Researcher: How does a binder grip helices where greasy side chains lie among charged and polar ones? The target is flagellar FliJ from Zooshikella: MEMKRSDRLSTVLRVAEVKEAKVAKQFGRLQEQLLYEQKKLEQLLNYETEYQENAKPAAGRPVTVRRLQQMSQFLTQLTQAVHQQQQQVDNINKHCESLRDVWVEAHQHTQTMQQLLDRYRQEEQRQEEKQEQQDADEVNTQQFIRGKQGQ

The starting minibinder is: RRRRRRRRRRRRRRRMFEEYKKFFKEVVELAKDNKDFDEEALKLFQELFKKIKQIKNPRLMEIAFRMLLAFLRAYFEKLKKKRRRRRRRRRR

Computed backbone of the complex, before any changes:
């Protein structure tokens, strides 16, 4: 009926491991989202570069008020998109930092429980070795006594 | 080291803006000299410059500024071409 301390602690450790794994999975998904949002920001900046190459004042394409207005409208739209995407990246990065702290604490708790479990198992093993030695000593004593009596 | 890089970028940015202002002033003077003063175009160049200065993302600001410069240079060349045609006609 009575469980060893290591058996009880093993159950606590398994719960801690499940919690750590759950947080780690959440952190991984958020990191993937961060990379995706950073890539979108890079694509917006690359789009401006491509626009510049296509919009360069080249031979046969005069600089007019209409072209300047088009540039102004495009820049306004792109600046707003870059700003919004940067805010999204910043928000996700803050969430990543927060969740990282949660994971570090969950990991440290798991490691502490593992170390304690290892210590309990070592102590229990030492007690078992002591009992085995005592049992062996008793058997030798009983075999010696029986040999004498057979006489 | 991060602080040194930030200071170098600020000085470079300041120089870049001052050079633009100087060049824009030259463009305005040439426009007045040509008697082909397109106030709407010059106002748009000014408005674009103000917008670009307010861009927080440094990479986007630099890309946009380079494009603005390209347009201003092309406009300046357009004005110089008109001035040369007018001067040739007067010499005849």
């Amino acid at each position: 009926m009575e469980m060893k301390r290591s058996d009880r602690l093993s159950t606590v450790l398994r719960v801690a491991e499940v919690k750590e794994a759950k947080v780690a999975k959440q952190f991984g998904r958020l990191q993937e989202q961060l990379l995706y949002e950073q890539k979108k920001l890079e694509q917006l900046l690359n789009y401006e570069t491509e626009y510049q190459e296509n919009a360069k004042p080249a031979a046969g394409r005069p600089v007019t008020v209409r072209r300047l207005q088009q540039m102004s409208q495009f820049l306004t739209q792109l600046t707003q998109a870059v700003h919004q995407q940067q805010q999204q990246v910043d928000n996700i990065n803050k969430h990543c930092e927060s969740l990282r702290d949660v994971w570090v604490e969950a990991h440290q708790h798991t490691q502490t429980m593992q170390q304690l479990l290892d210590r309990y198992r070592q102590e229990e093993q030492r007690q078992e070795e002591k009992q085995e030695q005592q049992d062996a000593d008793e058997v030798n004593t009983q075999q010696f006594i029986r040999g004498k009596q057979g006489q | 080291r991060r602080r040194r890089r930030r200071r170098r970028r600020r000085r470079r940015r300041r120089r870049m803006f001052e050079e633009y202002k100087k060049f824009f002033k030259e463009v305005v003077e040439l426009a007045k000299d040509n008697k082909d003063f397109d106030e709407e175009a010059l106002k748009l160049f000014q408005e674009l410059f103000k917008k670009i200065k307010q861009i927080k993302n440094p990479r986007l600001m630099e890309i946009a500024f380079r494009m603005l410069l390209a347009f201003l240079r092309a406009y300046f060349e357009k004005l110089k071409k008109k001035r040369r045609r007018r001067r040739r006609r007067r010499r005849r």

Modeller: Every structure and change in binding here is predicted, not measured.

Researcher: Do isoleucine in place of binder Lys51 and histidine in place of Arg59 weaken binding?

Modeller: Yes, predicted binding falls. In helix 2, Lys51 hydrogen-bonds to target Ser72 and Thr76, which isoleucine cannot do. In helix 3, histidine loses Arg59's salt bridge to target Glu42 and hydrogen bond to Asn46.

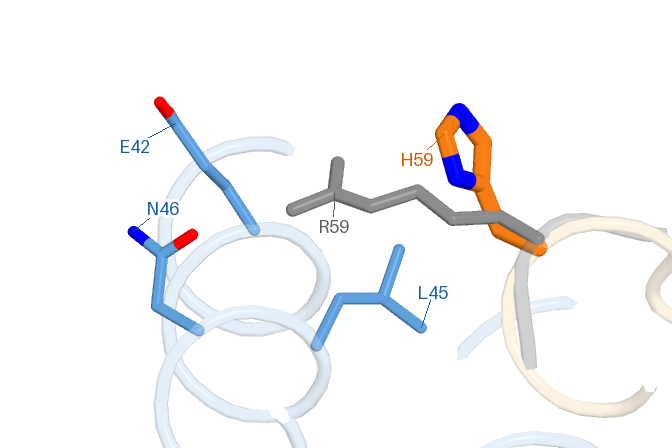
Histidine replacing Arg59 near target Glu42, Leu45 and Asn46, with old side chains gray, new orange and target residues blue. Dashes in these pictures mark polar contacts in a single prediction; the text counts only contacts that most of the models share.

Researcher: Should I worry about aspartate in place of Ile55 and glycine in place of Met67?

Modeller: Yes, predicted binding drops sharply. Loop residue 55 trades target Leu75 for a hydrogen bond to Thr79. Glycine in helix 3 has no side chain to cover target Tyr51, Gln52 and Met71 as methionine does.

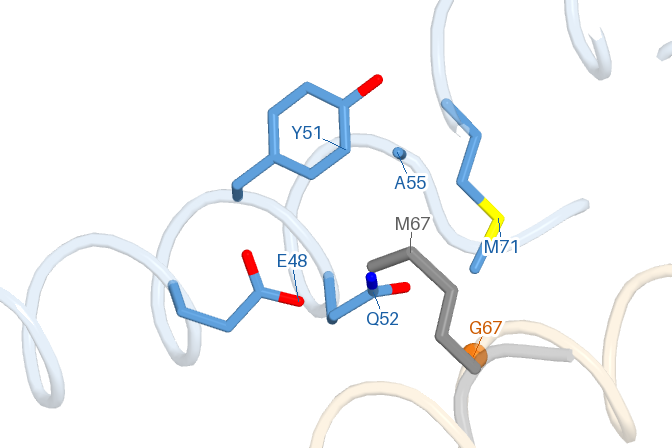
Glycine replacing Met67 near target Tyr51, Gln52 and Met71.

Researcher: Do glutamine in place of Glu40 and methionine in place of Leu48 gain affinity?

Modeller: No, predicted affinity is about unchanged. In helix 2, residue 40 still meets target Val65. Methionine adds target Met71 to Ser72, while small contacts elsewhere lapse.

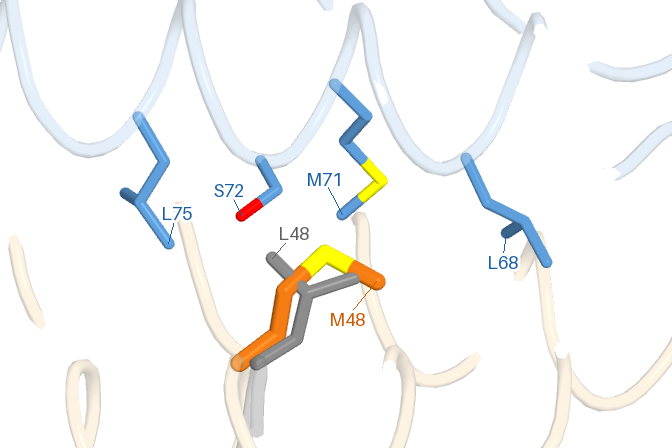
Methionine replacing Leu48 near target Met71 and Ser72.

Researcher: Do arginine in place of Asn57 and alanine in place of Leu60 weaken binding?

Modeller: Yes, greatly, in the prediction. Loop residue 57 exchanges target Val82 for a hydrogen bond to Gln86. Leu60, in helix 3, nestles among target Leu45, Glu48, Leu78, Thr79 and Val82; alanine probably leaves a hollow. Binder Arg59 also loses its hold.

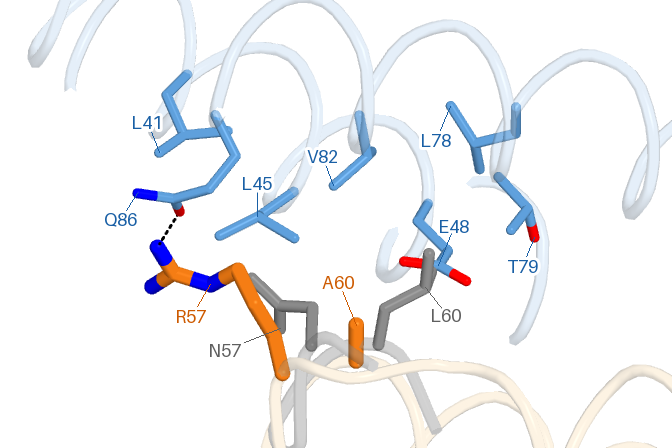
Alanine replacing Leu60 and arginine replacing Asn57 near target Leu45, Glu48, Val82 and Gln86.

Researcher: Might valine in place of Glu40 and tyrosine in place of Leu48 spoil binding?

Modeller: Yes, it is predicted to worsen. Valine retains target Val65. Tyrosine shifts from target Ser72 to Leu75, perhaps displacing binder Ile52, which loses that contact.

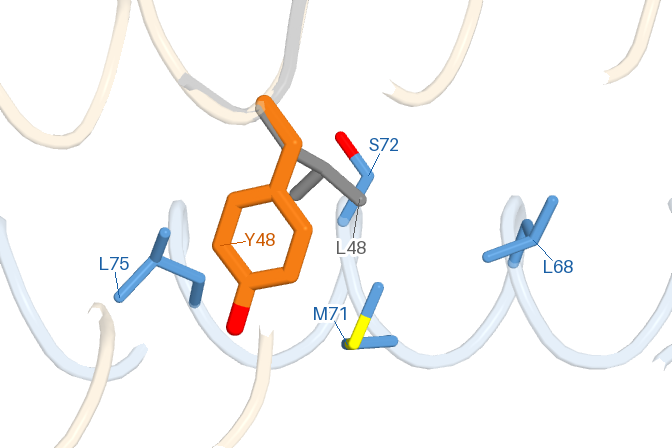
Tyrosine replacing Leu48 near target Ser72 and Leu75.

Researcher: Is there an affinity gain with isoleucine in place of Met67 and methionine in place of Tyr75?

Modeller: No, computed affinity declines. Both helix 3 positions keep their partners, with residue 75 against target Val63. Binder Leu60 loses target Leu45, but the contacts offer little explanation.

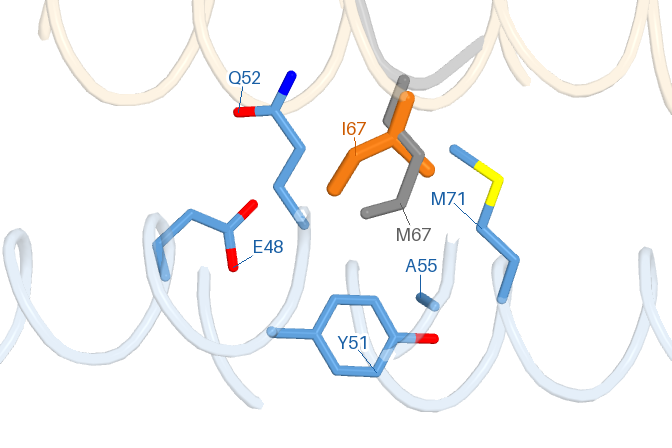
Isoleucine replacing Met67 near target Tyr51, Gln52 and Met71.

Researcher: Do glycine in place of Asp38 and phenylalanine in place of Leu44 weaken binding?

Modeller: Yes, the predicted loss is large. Leu44, in helix 2, lies against target Val65, Leu68 and Gln69; phenylalanine keeps only Gln69. Asp38 merely grazes target Val65, though glycine could loosen its loop.

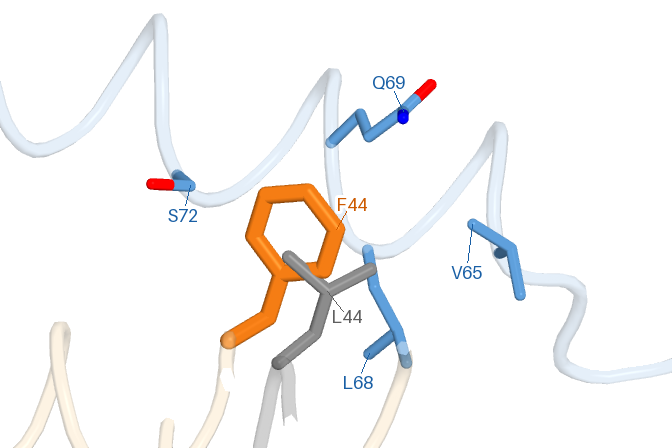
Phenylalanine replacing Leu44 near target Val65, Leu68 and Gln69.

Researcher: Is isoleucine in place of Lys51, with arginine in place of Leu60, cause for concern?

Modeller: Yes, expected binding worsens. Arginine forms a salt bridge with target Glu48 and hydrogen-bonds to Thr79. However, Lys51's hydrogen bonds disappear, as does binder Arg59's bridge to target Glu42.

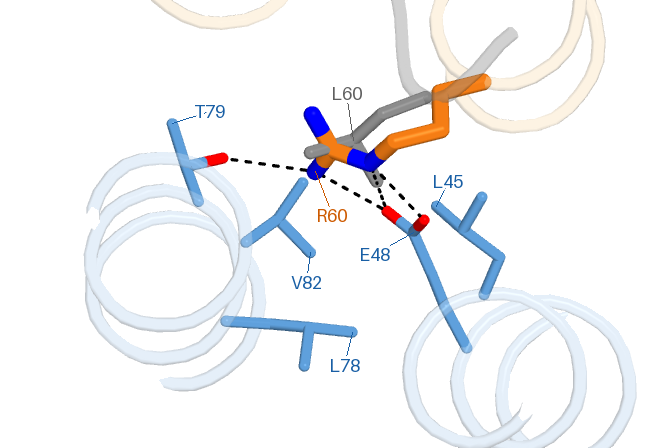
Arginine replacing Leu60 near target Glu48 and Thr79.

Researcher: Do phenylalanine in place of Leu60 and lysine in place of Ala64 raise affinity?

Modeller: No, they lower predicted affinity. Phenylalanine keeps leucine's partners, and lysine in helix 3 adds a salt bridge to target Glu48. The extra bulk may shift helix 2, which loses target Val65.

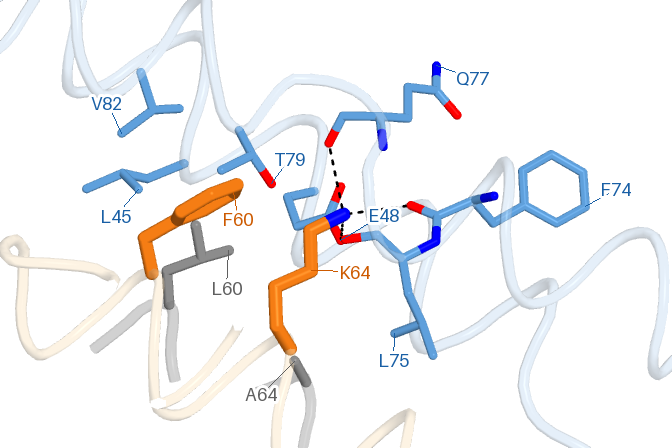
Phenylalanine replacing Leu60 and lysine replacing Ala64 near target Glu48, Leu75 and Thr79.

Researcher: Do histidine in place of Leu60 and asparagine in place of Ile63 weaken binding?

Modeller: No, they are predicted to strengthen it, making this variant the current lead. Both helix 3 positions previously offered target Glu48 only hydrocarbon; now both hydrogen-bond to it. His60 also bonds to target Thr79 and stays against Leu78. Compact polar partners probably suit this carboxylate, though the credit cannot be divided.

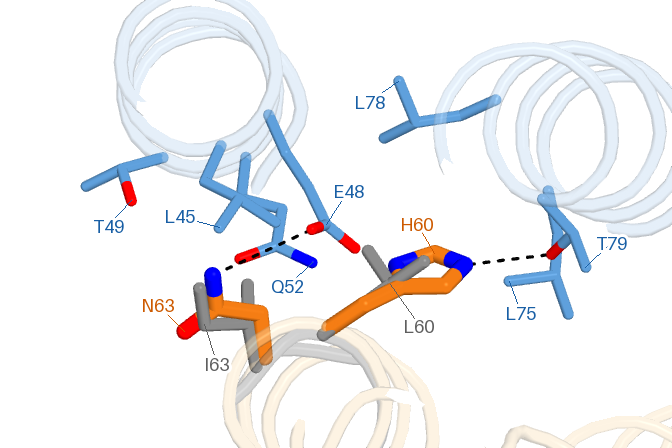
Histidine replacing Leu60 and asparagine replacing Ile63 near target Glu48, Gln52 and Thr79.

Researcher: Should I worry about tryptophan in place of Phe45 and tyrosine in place of His60?

Modeller: Yes, modelled binding falls below the current lead's. Tryptophan in helix 2 adds target Val63 to Leu68. Tyrosine touches more of the target but forfeits the hydrogen bond to Glu48, which may matter more.

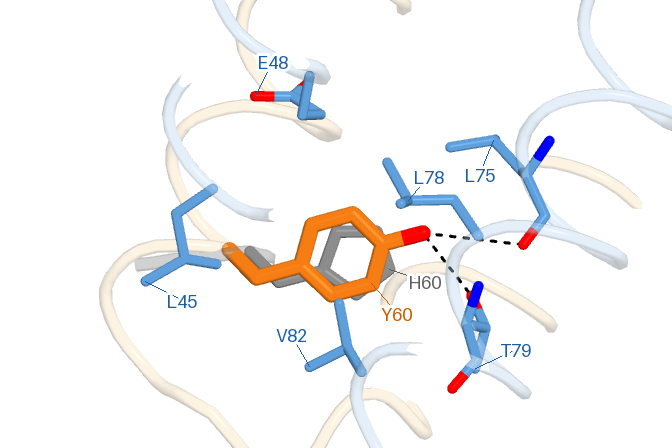
Tyrosine replacing His60 near target Glu48, Leu75 and Thr79.

Researcher: Do glycine in place of Asp38 and tyrosine in place of Ile52 gain affinity?

Modeller: No, predicted affinity decreases. Glycine makes no lasting contact. Tyrosine in helix 2 keeps target Leu75, but may disturb binder Lys51, whose bond to target Ser72 disappears.

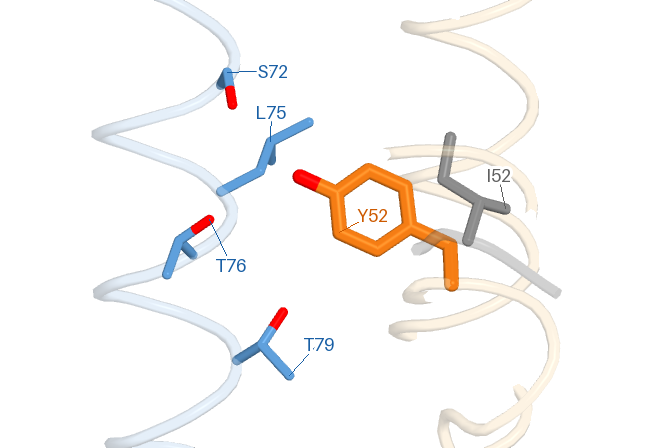
Tyrosine replacing Ile52 near target Ser72 and Leu75.

Researcher: Do aspartate in place of Glu40 and tyrosine in place of Met67 weaken binding?

Modeller: No, predicted binding looks unaffected, and the current lead stays. Tyrosine regains target Tyr51, which methionine misses in the current lead, while the shorter aspartate hardly reaches target Val65. These effects might cancel.

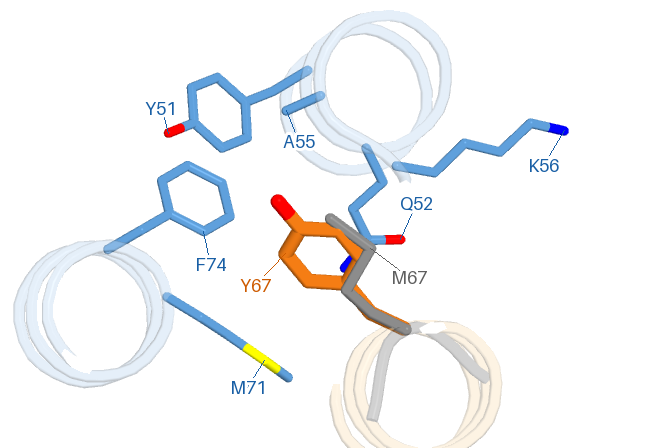
Tyrosine replacing Met67 near target Tyr51, Gln52 and Met71.

Researcher: Might phenylalanine in place of Met67 and glutamine in place of Lys78 spoil binding?

Modeller: No, they should enhance it, by prediction, and this becomes the current lead. Phenylalanine adds target Tyr51 to Gln52, Ala55, Lys56 and Met71. Further along helix 3, where lysine only brushes target Val63, glutamine hydrogen-bonds to that residue's backbone and rests against Pro62. Either change could be responsible.

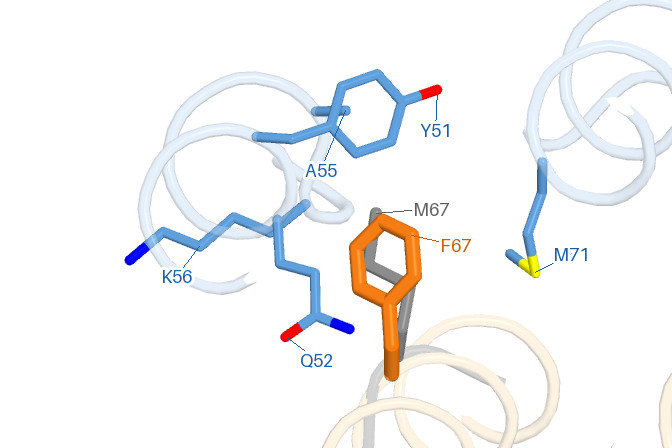
Phenylalanine replacing Met67 near target Tyr51, Gln52, Ala55, Lys56 and Met71.

Researcher: Do leucine in place of Ala41 and glutamate in place of Leu44 raise affinity?

Modeller: No, computed affinity holds about level, so neither is kept. Glutamate retains only target Leu68. Leucine, a turn earlier in helix 2, covers target Val63, Thr64, Val65 and Leu68 where alanine scarcely reaches, possibly compensating.

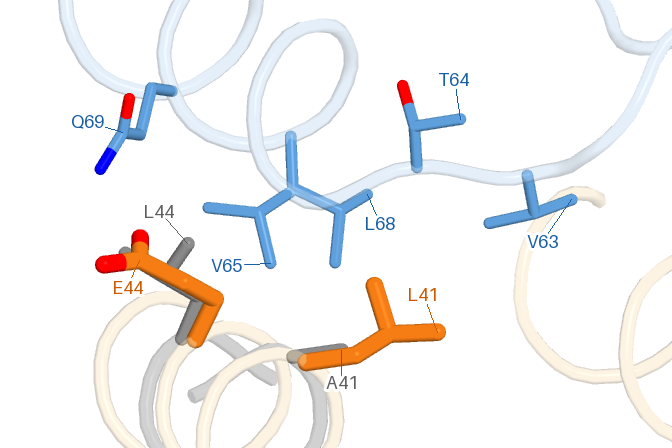
Glutamate replacing Leu44 and leucine replacing Ala41 near target Val63, Val65 and Leu68.

Researcher: Do phenylalanine in place of Leu44 and methionine in place of Phe67 weaken binding?

Modeller: Yes, in the prediction. This time Phe44 preserves leucine's contacts, whereas methionine gives up target Tyr51 and Lys56. That suggests a ring is useful at 67, without isolating its effect.

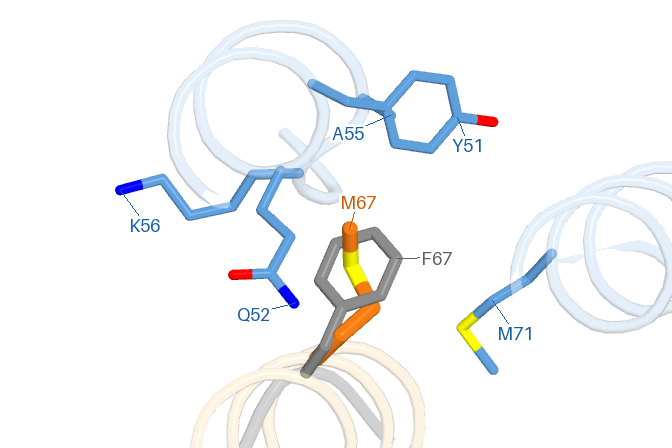
Methionine replacing Phe67 near target Tyr51 and Lys56.

Researcher: Is tryptophan in place of Phe45, with glutamine in place of Ile55, cause for concern?

Modeller: Yes, expected binding weakens. Tryptophan simply retains target Leu68, and glutamine settles closer to Thr79. Helix 2 may shift, since binder Leu44, Leu48 and Lys51 all shed contacts.

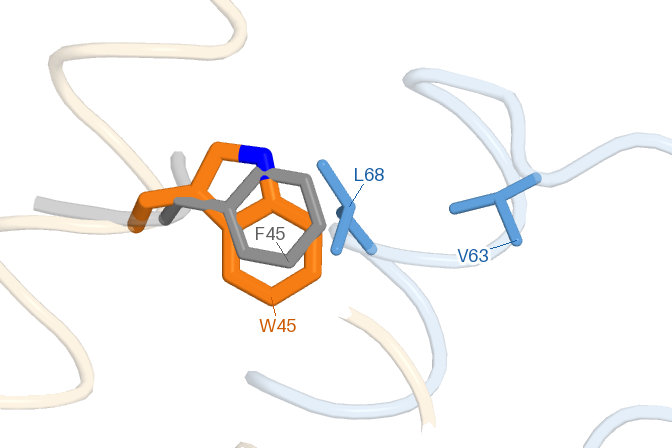
Tryptophan replacing Phe45 near target Val63 and Leu68.

Researcher: Do arginine in place of His60 and glutamine in place of Phe71 gain affinity?

Modeller: No, predicted affinity drops. Arginine makes a salt bridge with target Glu48, but binder Asn63 loses its hydrogen bond there. In helix 3, Phe71 spans target Lys56, Pro57, Val63, Arg67 and Met71; glutamine keeps just Pro57 and bonds to the Ala55 backbone, probably a poor trade for that coverage.

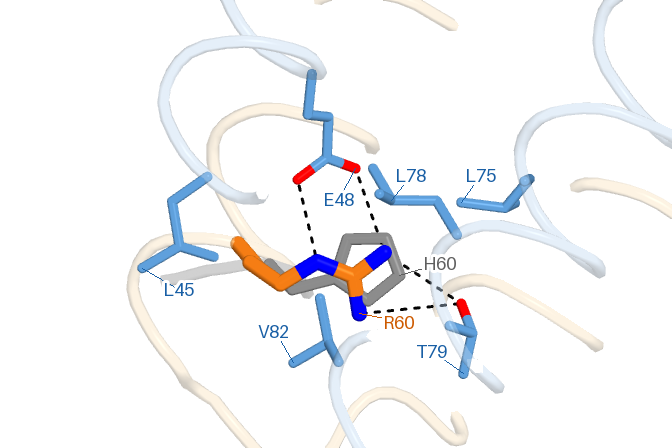
Arginine replacing His60 near target Glu48 and Thr79.

Researcher: Which design comes out best overall?

Modeller: The one carrying His60, Asn63, Phe67 and Gln78, predicted to bind far better than the start, with a confidently modelled interface: RRRRRRRRRRRRRRRMFEEYKKFFKEVVELAKDNKDFDEEALKLFQELFKKIKQIKNPRHMENAFRFLLAFLRAYFEQLKKKRRRRRRRRRR

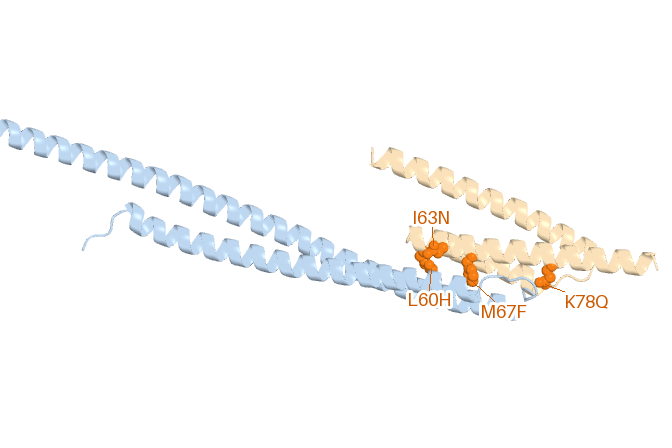
The final complex, with the target pale blue, the binder pale orange and changed side chains as orange spheres.

Researcher: What does this target want from a binder?

Modeller: The predictions favor compact hydrogen-bonding side chains at binder positions 60 and 63, facing target Glu48, and aromatic rings at 67 and 71, covering target Met71 and the surface from Tyr51 to Pro57. They favor glutamine at 78 against the target's loop backbone, and keeping Lys51 and Arg59 for their polar partners. Helix 2 should supply moderately sized hydrophobic side chains around target Val65, Leu68 and Leu75.

Variants that hollow out 60 or 67, put arginine or larger rings at 60, or enlarge 44, 45, 48 or 52 with bulky aromatics all fare worse, so those changes look best avoided. Because every change comes paired with another, each preference remains an inference.